Scientist: How does a nanobody grip a patch of strands and loops where charged side chains lie beside a methionine, a proline and exposed backbone? The target is a DUF2282 domain-containing protein from Gammaproteobacteria.

Target sequence: MNLIKTAAAATLLIVSAGSFAAKPTSIVFKGNSETADGTPFAEYTVKCSNGKQMPLTAWDKRRKWCVGEASAENCEKKQIKAAKEACDAA

Starting nanobody: ELQLVESGGGLVQAGGSLTVSCAASGYGFSVFAYHWSRQAPGKERELVATITSYGSTYYADTVKGRFTISRDNAKNTLYLQMNSLKPEDTAMYYCARRKPEGSGGEYWGQGTQVTVSG

In silico complex, binder last:
């Protein structure tokens, strides 16, 4: 068995397709929730171009968008910018 | 797809300590919340501890003050440090995470057995 064909792999790589930065393809609302002390937030899922799904948390009537589940970290003013950052971490 | 693999279980004397670990082989470990649950024979599975993506922790009353959940985002690993162990802590310990969309279910590992002898 000749493993050098791996090149292929490399190929196939194809697959591996190199390290393209994943991009958001859709942002889906999951639901509303609140912190233990009653601060409201909304949960969203970002679907990324590499097939991965990443959580976003929206605060302040959706004026602040943070990457992560119930997260107040890695925040942006615009949803799409937070979504791009989420997919970069994907 | 996410895979969760627990390890570190074993036999320990009452009063002793043990740390169990959960290795996550998926993407984006640092942005998800995780929890430990346990199930003893003949009993319902119970939530033990939760850690959120921003580091807040929550504990069941039965383990408060004795157990500590933590995470190492560089190693994609979740931990449960168990101190002052009691025979009642004997159970299969599972790490888990919510599925991201639609299904409402959770990903679970295979579990690691912790047995506390008196």

Colleague: It has to cover the nonpolar groups while giving the polar ones partners to replace the water they lose. All structures and outcomes here are model predictions, so experiments might show something different. Numbering runs sequentially along each chain, not by an antibody scheme. Each mutant is compared with the template, meaning the best design so far.

Scientist: What does S53V do in the binder's CDR2?

Colleague: S53 hydrogen-bonds to the backbone of target E69. The mutant ranks lower, and its placement on the target is uncertain. Valine has no hydroxyl, so the likely cost is that bond, perhaps along with crowding from the branched side chain.

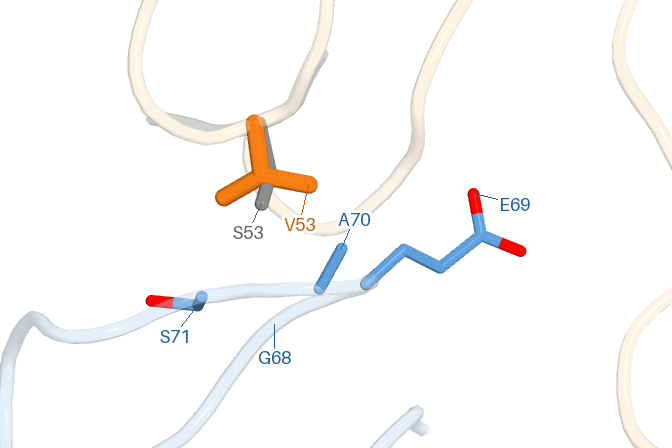
S53V overlaid on the template's pose near target G68, E69 and S71, with the old side chain gray, the new one orange and target residues blue. Dashes in these pictures mark polar contacts in a single prediction; the text follows the consensus of the predictions, so the two can differ.

Scientist: And Y27F, in CDR1?

Colleague: Binder Y27 lies against target K52, Q53 and M54 and hydrogen-bonds to the Q53 backbone. Predicted binding is reduced. No reliable bound arrangement emerges, but phenylalanine differs only by the missing hydroxyl, which points to the hydrogen bond.

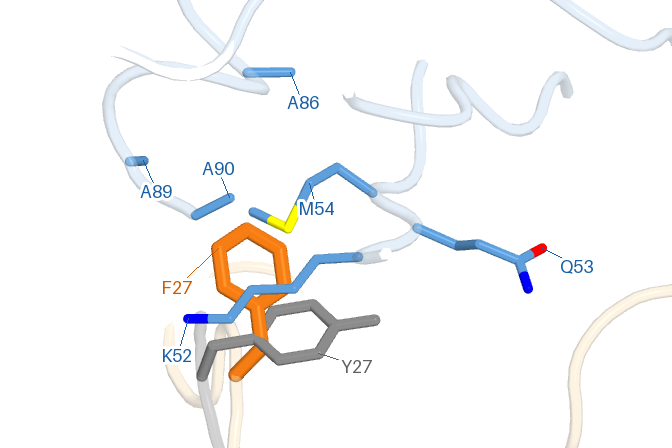
Y27F superimposed on the template's pose, beside target K52, Q53 and M54.

Scientist: What about R98H in CDR3?

Colleague: Binder R98 forms salt bridges with target E43 and E69. This mutant underperforms in silico, with no dependable pose. Histidine is shorter and mostly uncharged at neutral pH, so it probably cannot serve both carboxylates.

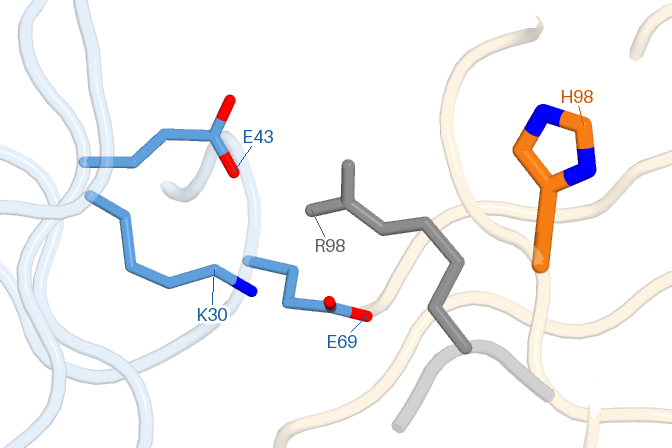
R98H placed on the template's pose, with target K30, E43 and E69.

Scientist: Suppose the binder takes Y27R.

Colleague: That replaces the ring resting on target K52, Q53 and M54, along with its bond to the backbone. The result is inferior by the score. Its contacts are uncertain, though a positive charge near target K52 could be unwelcome.

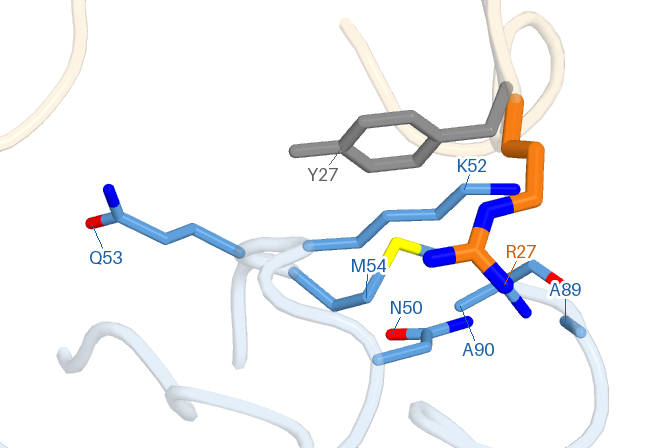
Y27R overlaid on the template's pose, near target N50, K52, Q53 and M54.

Scientist: How does Y27L fare?

Colleague: The same tyrosine gives up its place along target K52 to M54, and the mutant ranks lower. The model cannot place it with confidence. Leucine is hydrophobic but offers neither a flat ring nor a hydroxyl, so greasiness alone seems insufficient.

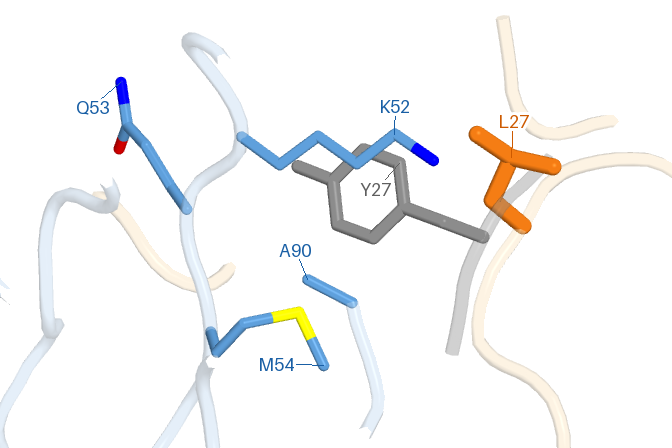
Y27L with target K52, Q53, M54 and A90.

Scientist: What happens with S53K?

Colleague: Binder S53 again surrenders its hydrogen bond to the backbone of target E69. Predicted binding is reduced, and the pose is unresolved. Lysine could in principle pair with a glutamate, but taken with valine, it suggests that this spot prefers a small polar side chain.

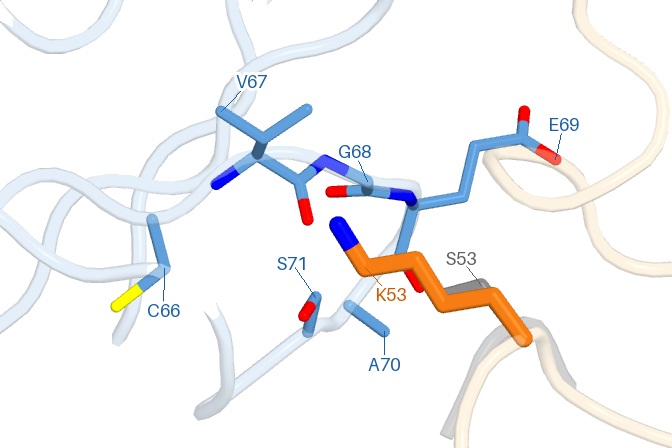
S53K set onto the template's pose, alongside target residues C66 through S71.

Scientist: And F32R in CDR1?

Colleague: Binder F32 rests against target P55 and E69. The arginine mutant underperforms in silico and has no trustworthy pose. Aromatic rings stack well on proline, and a flexible charged chain presumably replaces that contact poorly, even with a glutamate nearby.

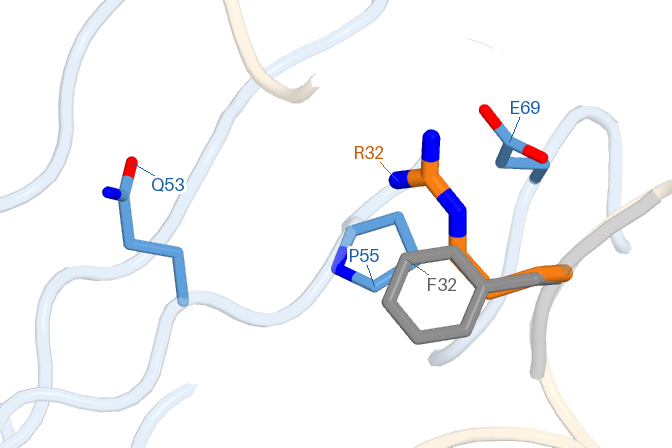
F32R superimposed on the template's pose, with target Q53, P55 and E69.

Scientist: What does E101W do in CDR3?

Colleague: Binder E101 only grazes target K47 and Q53. The swap is inferior by the score, so the starting design is still the template. There is no clear pose, and such faint original contacts do not explain the loss.

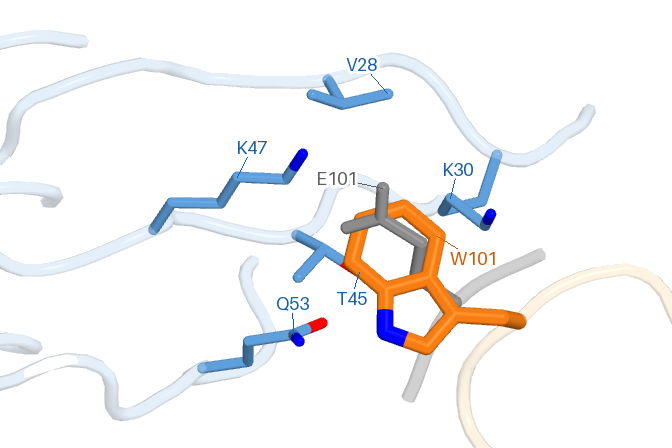
E101W among target K30, T45, K47 and Q53.

Scientist: Next door, what about P100F?

Colleague: Binder P100 touches target Q53, and its backbone hydrogen-bonds to target T45. Predicted binding is greatly improved, and this mutant becomes the template. F100 keeps the backbone bond and now lies against target K30, P55 and E69. The ring probably covers the target's proline and the nonpolar stems of those charged residues, a surface that P100 does not reach.

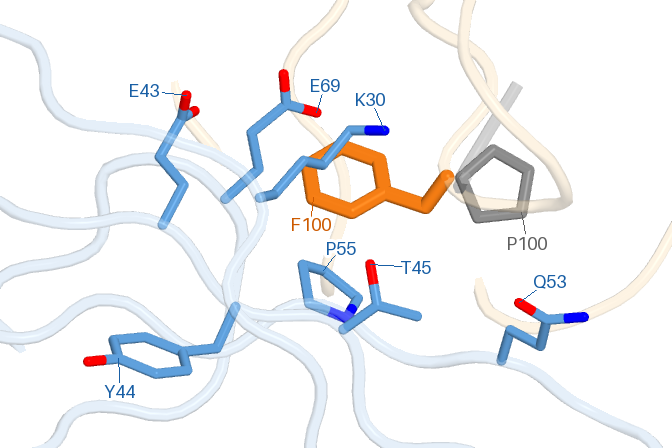
P100F with target K30, T45, Q53, P55 and E69.

Scientist: With F100 in place, how does Y27F behave?

Colleague: Here binder Y27 contacts target K52 and M54 and still bonds to the Q53 backbone. The mutant ranks far lower, without a credible pose. The added packing in CDR3 apparently does not make up for the missing hydroxyl.

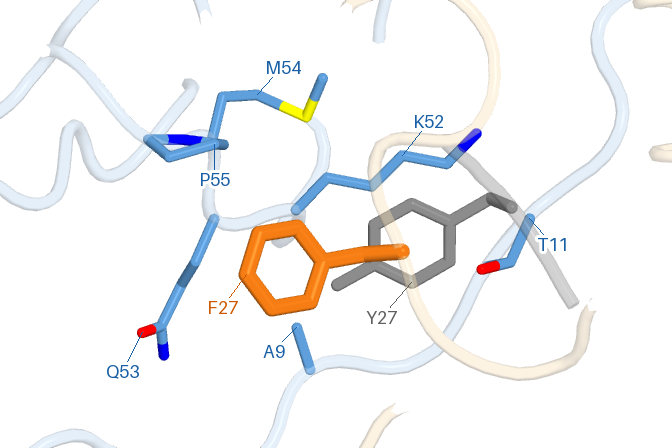
Y27F in the F100 background, near target K52, Q53, M54 and P55.

Scientist: What about E106Y, further along CDR3?

Colleague: Binder E106 has no persistent contact with the target. The mutant outperforms the template in silico, so Y106 is carried forward with F100. The tyrosine makes no lasting contact either, leaving the gain unexplained by the interface. An effect on loop shape or overall charge is only a guess.

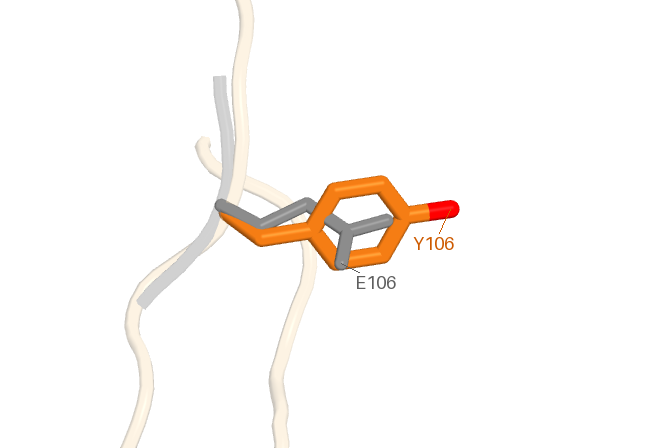
E106Y on the binder, with no target residue near enough to draw.

Scientist: And F32I on that template?

Colleague: Binder F32 now leans on target P55 alone. The swap is far inferior by the score. I32 still touches P55, but its neighbors shift: binder V31 loses target M54 and P55 and meets V67, while binder Y27 picks up target A90. The phenyl ring may therefore help hold CDR1 in position, besides making its own contact.

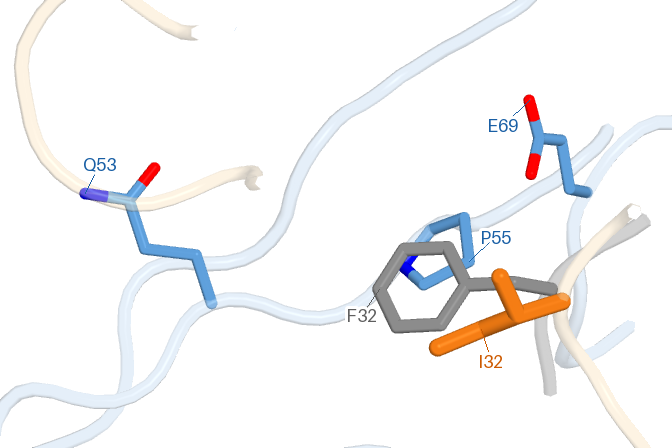
F32I beside target Q53, P55 and E69.

Scientist: What does Y27F give when both F100 and Y106 are present?

Colleague: Binder Y27 again lies on target K52 and M54 and bonds to the Q53 backbone. Predicted binding is reduced. This time the contacts can be read: F27 keeps the packing on K52 and M54 but lacks the hydrogen bond. That supports the inference that the hydroxyl itself matters.

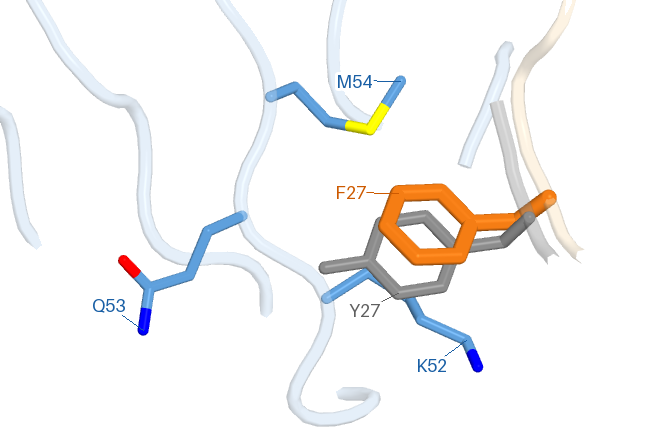
Y27F in the F100 and Y106 background, with target K52, Q53 and M54.

Scientist: How about F100W?

Colleague: Binder F100 covers target K30, P55 and E69, with a backbone bond to T45. Predicted binding is essentially unchanged, and the template keeps phenylalanine. W100 retains those packing partners, adds target E43 and T45, and hydrogen-bonds to T45. Binder S53 also gains contact with target G68 and a backbone-to-backbone bond with E69. There seems to be room for a larger ring, but more contacts need not mean a better rank.

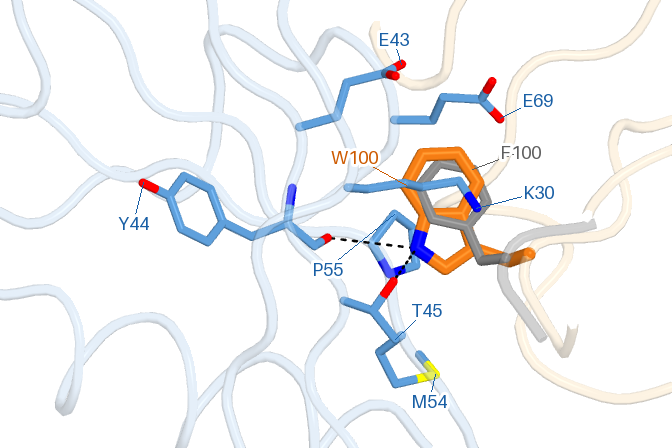
F100W surrounded by target K30, E43, T45, P55 and E69.

Scientist: What comes of F32N?

Colleague: The binder gives up the ring that sits on target P55, and the mutant underperforms by a wide margin in silico. No convincing pose is found. Asparagine is small and polar, and together with arginine and isoleucine it suggests that this position needs a broad aromatic face.

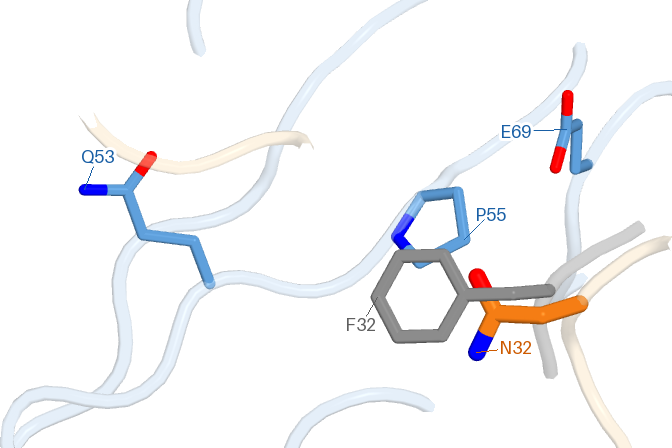
F32N near target Q53, P55 and E69.

Scientist: And F100Y?

Colleague: This adds a hydroxyl to the binder ring lying against target K30, P55 and E69, at the residue whose backbone bonds to T45. The mutant ranks far lower. Y100 touches T45, P55 and E69 but loses K30 and the backbone bond. Binder R98 also loses its salt bridge to target E69, although it no longer sits close to the like charge of target K30. Since tryptophan is tolerated, bulk alone is an unlikely cause; the hydroxyl may force the ring into a position that disturbs those polar contacts.

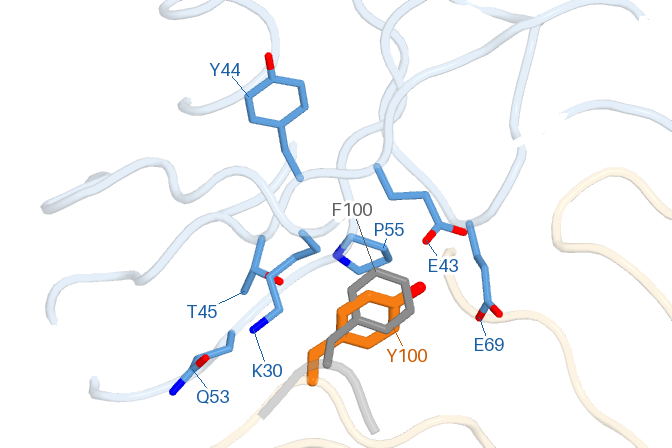
F100Y with target K30, E43, T45, P55 and E69.

Scientist: Over in CDR2, what does Y54H do?

Colleague: Binder Y54 lies against target S71, E73 and N74, and hydrogen-bonds to N74 and the V67 backbone. The mutant ranks about level with the template, which stays as it is. H54 touches only target E73, so the tyrosine's other contacts seem to bring little net benefit.

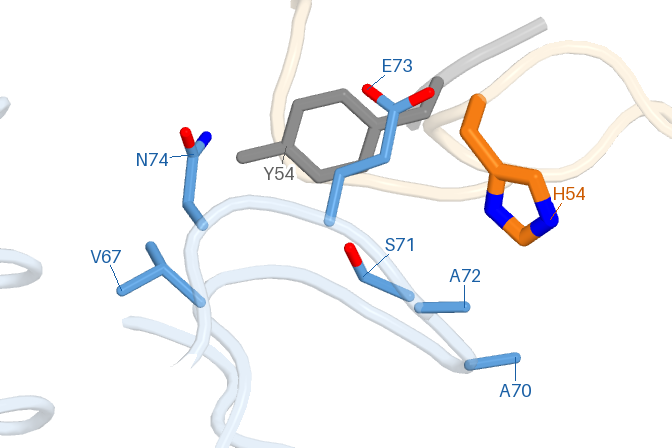
Y54H near target V67, S71, E73 and N74.

Scientist: And Y54I?

Colleague: It removes the same tyrosine, with its bonds to target V67 and N74 and its packing along S71, E73 and N74. This mutant is superior by the score and becomes the template. I54 contacts only target E73, just as histidine does, so the contacts do not explain the difference. Perhaps a compact nonpolar chain sits against the glutamate's stem without the cost of stripping water from a polar group of its own.

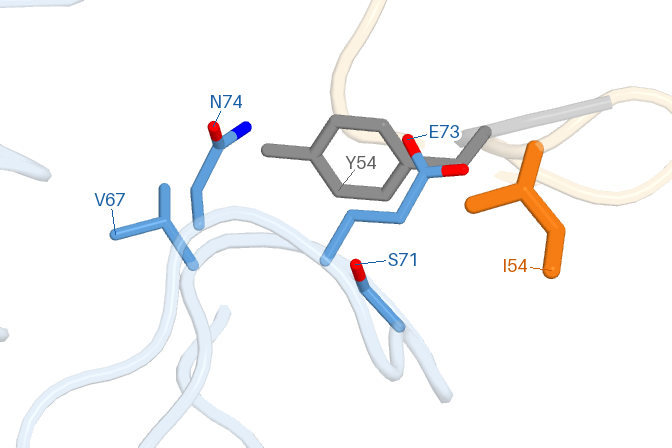
Y54I beside target V67, S71, E73 and N74.

Scientist: Which design stands highest overall?

Colleague: The one carrying P100F, E106Y and Y54I. It ranks far above the start, and its interface is predicted with confidence.

Final sequence: ELQLVESGGGLVQAGGSLTVSCAASGYGFSVFAYHWSRQAPGKERELVATITSIGSTYYADTVKGRFTISRDNAKNTLYLQMNSLKPEDTAMYYCARRKFEGSGGYYWGQGTQVTVSG

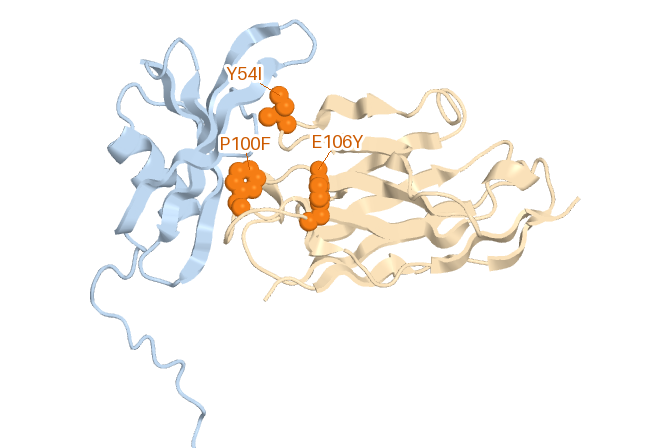
The whole final complex, with the target pale blue, the binder pale orange and side chains that differ from the start as orange spheres.

Scientist: So what does this target want from a binder?

Colleague: The predictions favor aromatic rings around target P55, flanked by hydrogen bonds to the target's backbone. In CDR1, that means phenylalanine at 32 and tyrosine at 27, whose hydroxyl reaches the backbone of target Q53. In CDR3, it means phenylalanine at 100, with tryptophan about as good, and arginine at 98 to pair with target E43 and E69. Target E69 is a hub, also bonding to binder S53 and to the backbone of binder V31 and A33. Isoleucine at binder position 54 and tyrosine at 106 are favored too, for less evident reasons.

The swaps to avoid, by these predictions, are those that take away the binder's tyrosine at 27, its ring at 32 or its charge at 98, along with valine or lysine at 53, tyrosine at 100 and tryptophan at 101. Hydroxyls deserve particular care: the modelled interface wants one on the ring at 27 and none on the ring at 100.